Engineer: The binder covers a patch of helices and neighbouring strands, with their connecting loop, on an ArsR family transcriptional regulator from bacteria.

The target sequence is: MDADKPICGRLPDSQFVELAVEVFGMLADATRVRIILALRDAGELSVNHLADILDKQPAAVSQHLAKLRLARIVATRQDGQRVFYRLENEHASRLVTDAIFQAEHSLGGTPRHHHASATAETEASA

The starting minibinder, 68 residues long, is: LGYDFDAVRARLSLEQRELFDIFREDYEDAMRRLEAAGGTDPDARDDFELDESILATFIKQVLAEIAS

Predicted starting complex, target first:
């Protein structure tokens, strides 16, 4: 039990692992990944615009957005009389981007350095 | 929408309630914005109709799951 050591809410270490797994579960959906990428690129989008971009019904997109809001991956902002969605911060988009880089590497990139993951980068001399 | 929201909510699982609460709040907020704009602002009306449709679709979906 590590209270941050001072934080009682430093909670059993497994809680952060479980929370991270939930984040990965949230990101393990093609529609939610596409929502995150669209928001990264555009900054803010309405539900209707997201639905058009993704070629999905607004009601279906809204359910994904609600899940992302509960996970604090996206937030809403009112602009005039309309509501727009934006990324809460950079973390989800960085995770998605890294996953895409990994996928691109596996399909068309350099062969995996399976035995050499510890040597994947040449240390630049400072 | 014609639903008793508290009665619907009482029948939902915890996860469904979390989504319901978000959609209900969005719907009610959009209604307040439309009313504050005099009921005639076309953007506020579009937002309200969208949020109404989203909430209605969700309620129909979850009630159908319960009935099955």
């Amino acid at each position: 039990m590590d209270a941050d050591k001072p934080i009682c809410g430093r909670l059993p270490d497994s809680q952060f692992v479980e929370l991270a797994v939930e984040v990965f579960g949230m990101l393990a959906d093609a529609t939610r990944v596409r929502i995150i990428l669209a928001l990264r690129d555009a900054g803010e989008l309405s539900v209707n615009h997201l639905a058009d971009i993704l070629d999905k019904q607004p009601a279906a997109v809204s359910q994904h957005l609600a899940k992302l809001r509960l996970a604090r991956i996206v937030a809403t902002r009112q602009d005039g009389q309309r509501v727009f969605y934006r990324l809460e911060n950079e973390h989800a988009s960085r995770l998605v981007t890294d996953a895409i880089f990994q996928a691109e590497h596996s399909l068309g990139g350099t062969p995996r350095h399976h035995h050499a993951s510890a040597t994947a980068e040449t240390e630049a001399s400072a | 929408l014609g639903y008793d929201f508290d009665a619907v909510r009482a029948r939902l699982s915890l996860e469904q309630r979390e989504l319901f609460d978000i959609f209900r709040e969005d719907y009610e907020d959009a209604m307040r914005r439309l009313e504050a704009a005099g009921g005639t602002d076309p953007d506020a009306r579009d937002d309200f109709e969208l949020d109404e449709s989203i909430l209605a679709t969700f309620i129909k979906q979850v009630l159908a799951e319960i009935a099955s």

Analyst: All structures and effects here come from comparing predicted interfaces, and none is measured. Each variant mutates the template, meaning the best binder so far, and is judged against it.

Engineer: Thr57, in the binder's third helix, rests against target Ala59. Would tryptophan in its place disrupt binding?

Analyst: Yes, predicted binding is severely disrupted. The variant has no reliable pose, perhaps because the large ring cannot fit where threonine does.

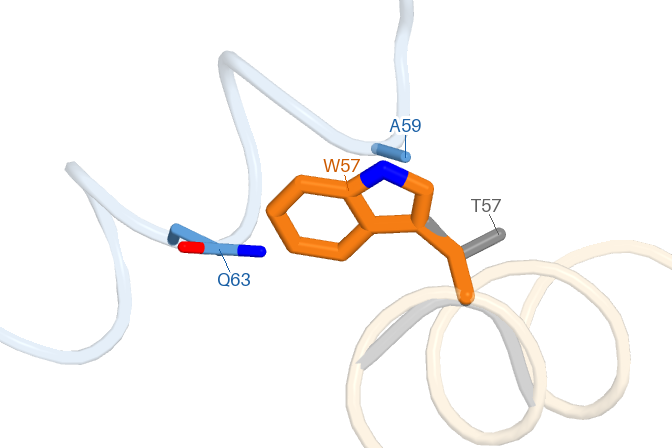
Tryptophan (orange) in place of Thr57 (gray), overlaid on the template's pose, with target Ala59 and Gln63 in blue. These views use one predicted model apiece and draw its polar contacts as dashes; the text counts only contacts that most of the models share.

Engineer: Asp47, in helix 3, grazes target Gln81, Arg82 and Val83. How does a glutamate variant stack up against the template?

Analyst: Far behind it in predicted binding, with no convincing placement. The charge is unchanged, so the extra length may be awkward in this template.

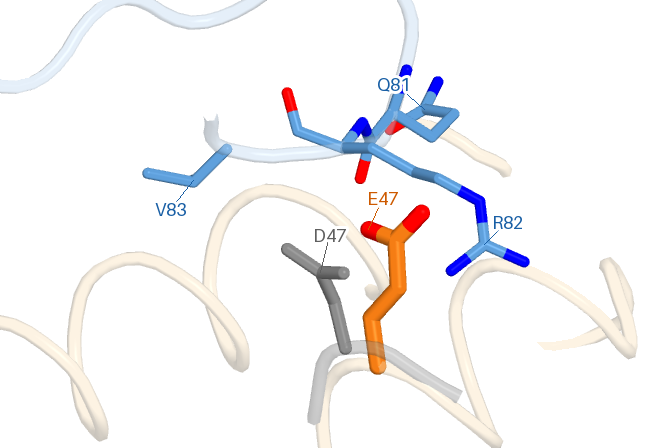
Glutamate in place of Asp47, overlaid on the template's pose near target Gln81, Arg82 and Val83.

Engineer: Arg33, in helix 2, lies against target Gln78. Explain briefly how valine in its place changes binding.

Analyst: It sharply erodes predicted binding and leaves the pose uncertain. Valine probably cannot reach Gln78, and it also suits helices less well.

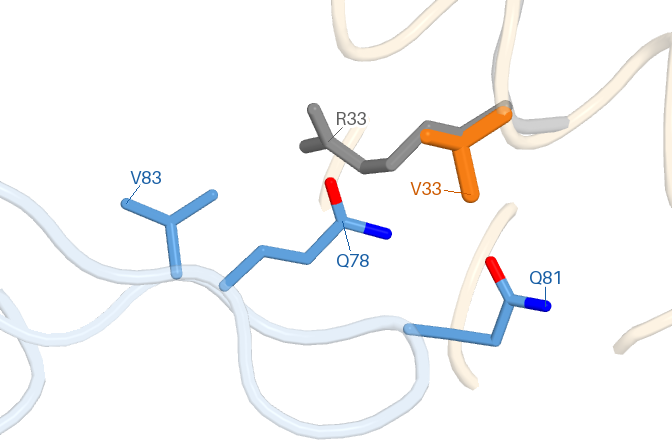
Valine in place of Arg33, overlaid on the template's pose near target Gln78, Gln81 and Val83.

Engineer: Asp51, in helix 3, has no lasting contact with the target. Does arginine in its place reduce binding?

Analyst: No, it greatly increases predicted binding, and this variant becomes the template. Arg51 brushes target Val47, Val83 and Tyr85. Binder Arg33 gains a hydrogen bond to target Gln78, and binder Asp43 meets target Gln81. Longer reach, or shedding a negative charge, may seat the binder better.

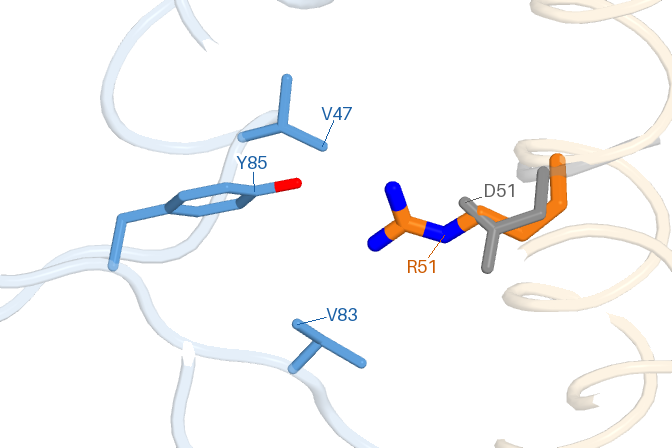
Arginine in place of Asp51, with target Val47, Val83 and Tyr85.

Engineer: Asp41, in a binder loop, skims target Gln81. Would lysine in its place disrupt binding?

Analyst: Yes, binding is predicted to weaken. Lysine skims the same residue, so the contacts do not explain the loss.

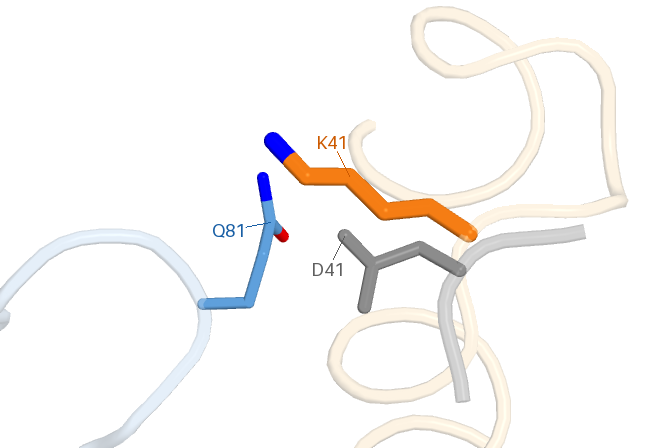
Lysine in place of Asp41, beside target Gln81.

Engineer: Leu19, in helix 2, sits against target Ala66, Lys67 and Leu70. How does an isoleucine variant compare with the template?

Analyst: Ahead of it in predicted binding, so it is carried forward. Ile19 keeps only Lys67, while binder Phe58 settles against target Gln63. The different branching may let the helices sit more favorably.

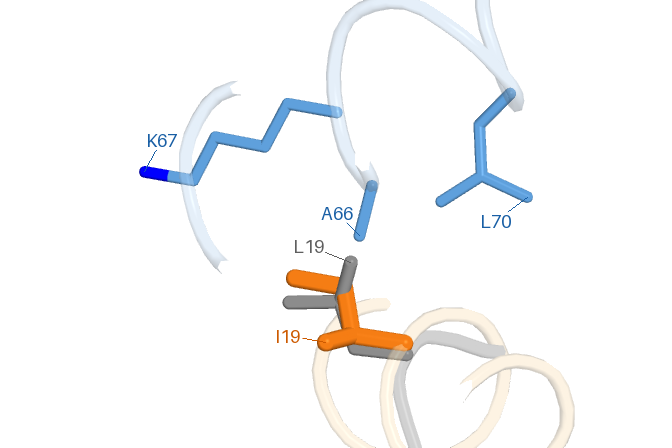
Isoleucine in place of Leu19, with target Ala66, Lys67 and Leu70.

Engineer: In this template, binder Arg51 hydrogen bonds to target Tyr85. What does tyrosine in its place do to binding?

Analyst: It leaves predicted binding about as is, and arginine stays. Tyrosine lightly touches target Val47, Val83 and Tyr85, while binder Leu50 loses Val47. The hydrogen bond appears dispensable when another large side chain fills this space.

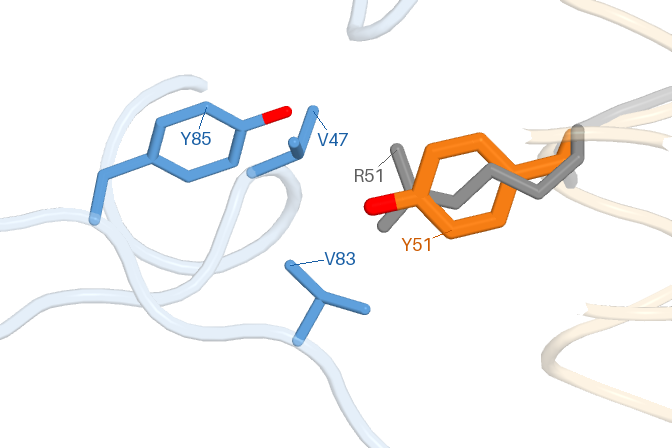
Tyrosine in place of Arg51, with target Val47, Val83 and Tyr85.

Engineer: Binder Ile19 leans on target Lys67. Does lysine in place of Ile19 reduce binding?

Analyst: Yes, it greatly reduces predicted binding. The new lysine hydrogen bonds to target Gln63 instead. That seems poor compensation for losing nonpolar packing and putting a positive charge near Lys67.

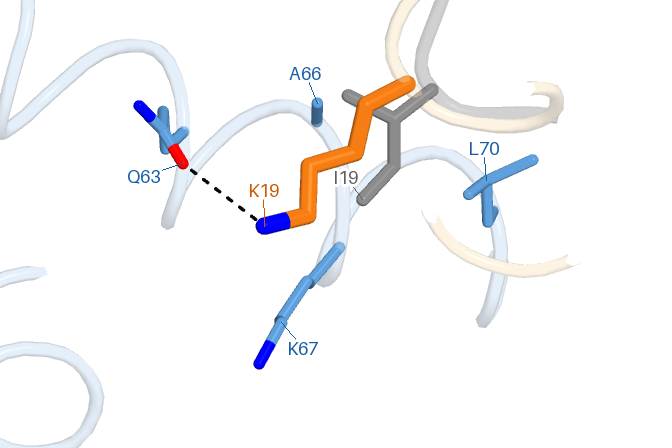
Lysine in place of Ile19, with target Gln63, Ala66, Lys67 and Leu70.

Engineer: Would glutamine in place of Arg51, the hydrogen bond partner of target Tyr85, disrupt binding?

Analyst: Yes, modelled binding falls. Glutamine makes no consistent contact, like the original aspartate. Since arginine and tyrosine both do better, reaching the target probably matters more than positive charge.

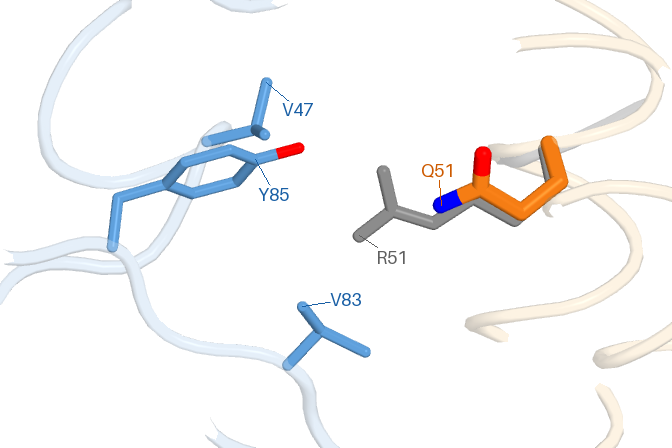
Glutamine in place of Arg51, with target Val47, Val83 and Tyr85.

Engineer: Asp26, in helix 2, forms a salt bridge with target Arg69. How does a tyrosine variant stack up?

Analyst: Far behind the template in the predictions. Tyrosine hydrogen bonds to Arg69, likely a poor substitute for paired charges. Binder Leu50 also shifts from target Val47 to Pro58, and binder Asp47 comes against target Gln81.

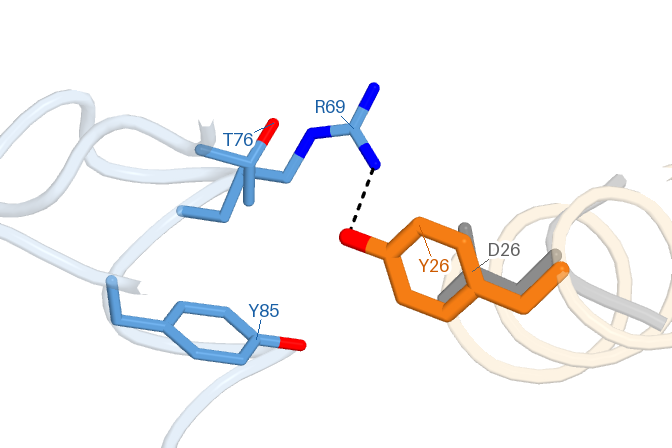
Tyrosine in place of Asp26, with target Arg69, Thr76 and Tyr85.

Engineer: Binder Arg33 lies along target Gln78 and hydrogen bonds to it. How does asparagine in place of Arg33 change binding?

Analyst: It erodes predicted binding badly. Asparagine only grazes target Gln78 and Gln81, though binder Ile19 gains target Ala66. Like valine, it seems too short for this position.

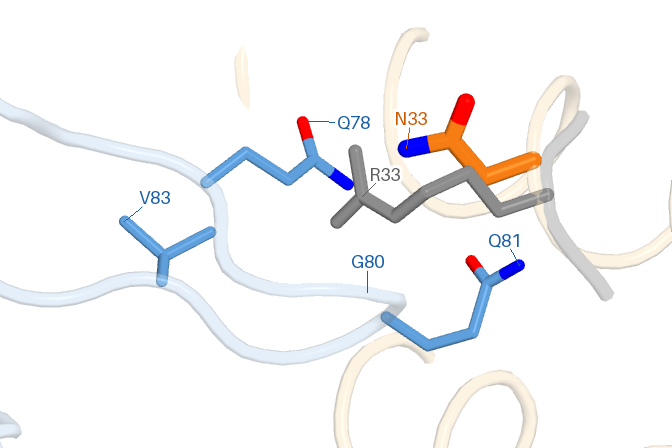
Asparagine in place of Arg33, with target Gln78, Gly80, Gln81 and Val83.

Engineer: Does leucine in place of Asp26, which pairs with target Arg69, reduce binding?

Analyst: Yes, computed binding drops steeply. Leucine makes only glancing contact with target Arg69, Val83 and Tyr85, while binder Arg33 picks up target Gln81. Both uncharged replacements fare poorly, which points to the salt bridge.

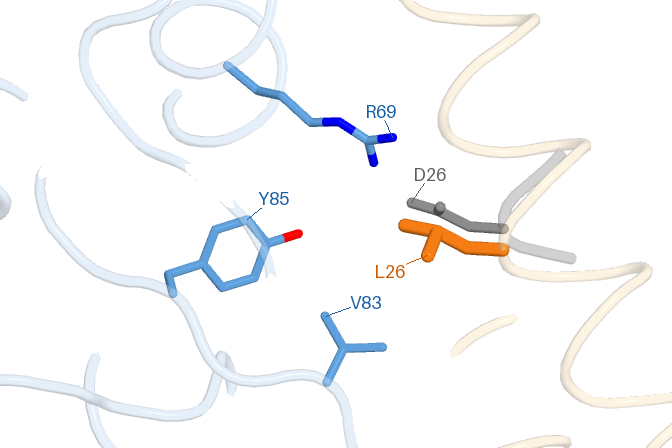
Leucine in place of Asp26, with target Arg69, Val83 and Tyr85.

Engineer: Ile54, in helix 3, presses against target Ser62. Would glutamine in its place disrupt binding?

Analyst: Yes, the predicted loss is large. Glutamine keeps the Ser62 contact and adds a hydrogen bond to it, but binder Leu50 loses target Val47. One bond may not repay the cost of removing an amide from water.

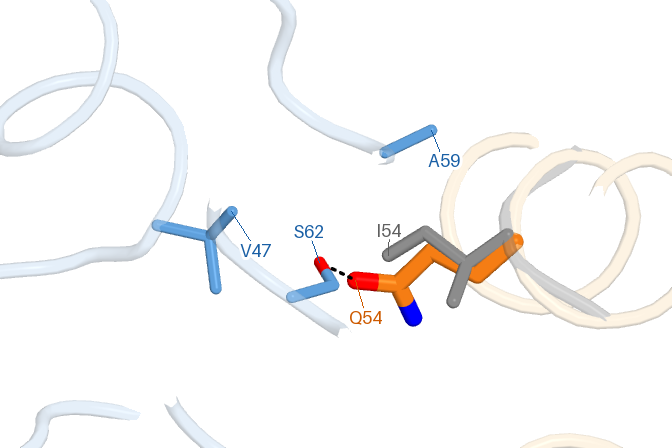
Glutamine in place of Ile54, with target Val47, Ala59 and Ser62.

Engineer: Glu15, in helix 2, just reaches target Lys67. Where does a tryptophan variant stand against the template?

Analyst: Behind it in predicted binding. Tryptophan lies against target Met26 and Leu70, and binder Ile19 adds target Ala66 and Leu70. These gains do not explain the decline, though losing a negative charge near Lys67 might.

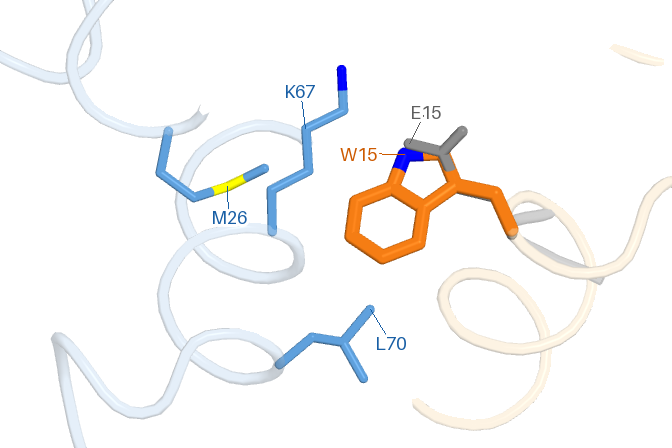
Tryptophan in place of Glu15, with target Met26, Lys67 and Leu70.

Engineer: Leu50, in helix 3, nestles against target Val47. Explain how glutamate in its place changes binding.

Analyst: It strongly erodes modelled binding. Glutamate hydrogen bonds to target Asn48 instead, and its charge is probably a poor match for the nonpolar valine surface.

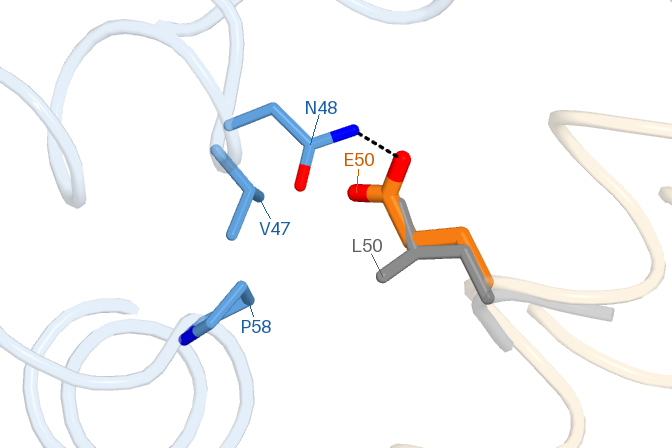
Glutamate in place of Leu50, with target Val47, Asn48 and Pro58.

Engineer: Binder Asp47 now brushes target Gln81 and Val83. On the present template, does glutamate in its place reduce binding?

Analyst: No, it increases predicted binding, and this variant becomes the template. Glu47 lightly touches target Gln81, Arg82 and Val83, and binder Ile19 gains target Ala66. Its charge may now sit better near Arg82. The same mutation does badly in the starting design, so its effect apparently depends on binder Arg51, Ile19 or both.

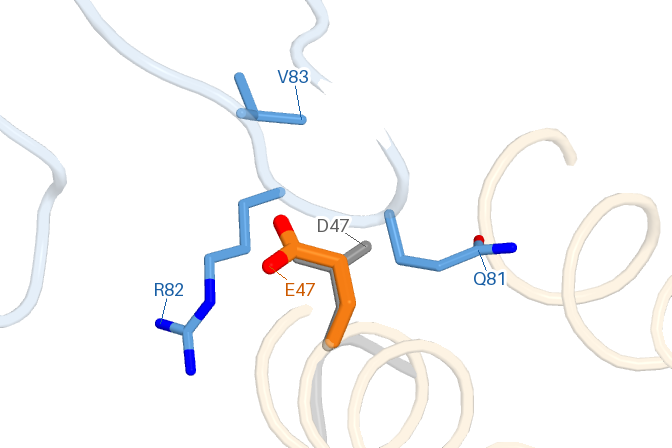
Glutamate in place of Asp47, with target Gln81, Arg82 and Val83.

Engineer: Binder Ile19 now contacts target Ala66 and Lys67. Would phenylalanine in its place disrupt binding?

Analyst: Yes, binding is expected to weaken. The ring keeps both contacts and adds target Leu70, but binder Phe58 loses target Gln63. Leucine shows the same pattern, suggesting that isoleucine's shape fits better.

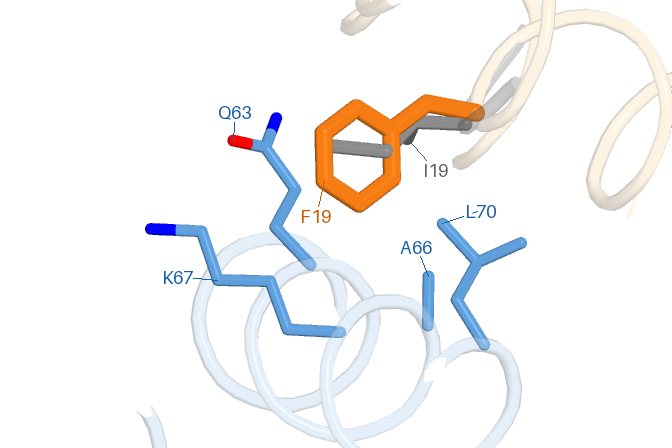
Phenylalanine in place of Ile19, with target Gln63, Ala66, Lys67 and Leu70.

Engineer: Ile22, in helix 2, fits against target Ala66, Arg69 and Leu70. How does a glutamate variant stack up?

Analyst: Far behind the template in predicted binding. Glutamate still touches Arg69 and Leu70 and forms a salt bridge with the arginine, but it loses Ala66, and binder Leu50 loses target Val47. Nonpolar packing seems worth more here than another charge pair.

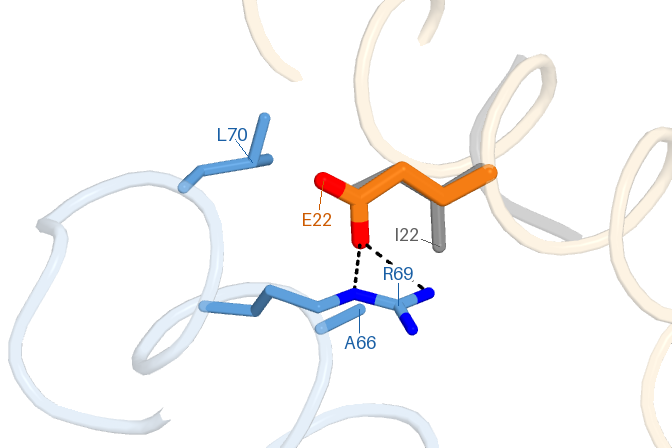
Glutamate in place of Ile22, with target Ala66, Arg69 and Leu70.

Engineer: Which design is best overall?

Analyst: The one with isoleucine in place of Leu19, glutamate in place of Asp47 and arginine in place of Asp51. It is predicted to bind far better than the start, with a confidently modelled interface.

Its sequence is: LGYDFDAVRARLSLEQREIFDIFREDYEDAMRRLEAAGGTDPDARDEFELRESILATFIKQVLAEIAS

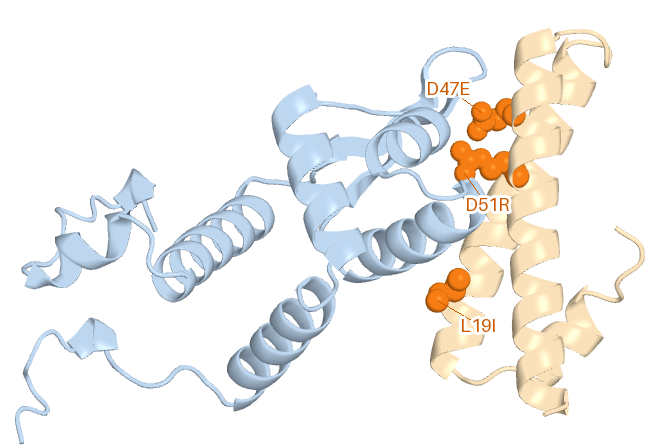
The final complex, with the target pale blue, the binder pale orange and side chains that differ from the start as orange spheres.

Engineer: What does this target want from a binder?

Analyst: On binder helix 2, the predictions favor isoleucines at 19 and 22 against the target helix bearing Ala66, Lys67 and Leu70, aspartate at 26 to pair with target Arg69, and a long arginine at 33 to reach target Gln78.

On helix 3, they favor nonpolar side chains at 50 and 54 against target Val47 and Ser62, something small like threonine at 57, and a large arginine or tyrosine at 51 near target Tyr85. Glutamate is preferred at 47 once binder Arg51 and Ile19 are present. Binder Glu18, Phe23, Asp43, Ala44, Phe58 and Gln61 also line the interface, but no variant tests them.

The predictions argue against charged or polar replacements at the nonpolar positions, even ones that gain a hydrogen bond or salt bridge. They also disfavor removing the charge at 26, shortening 33, lysine at 41, and bulky rings at 15, 19 or 57.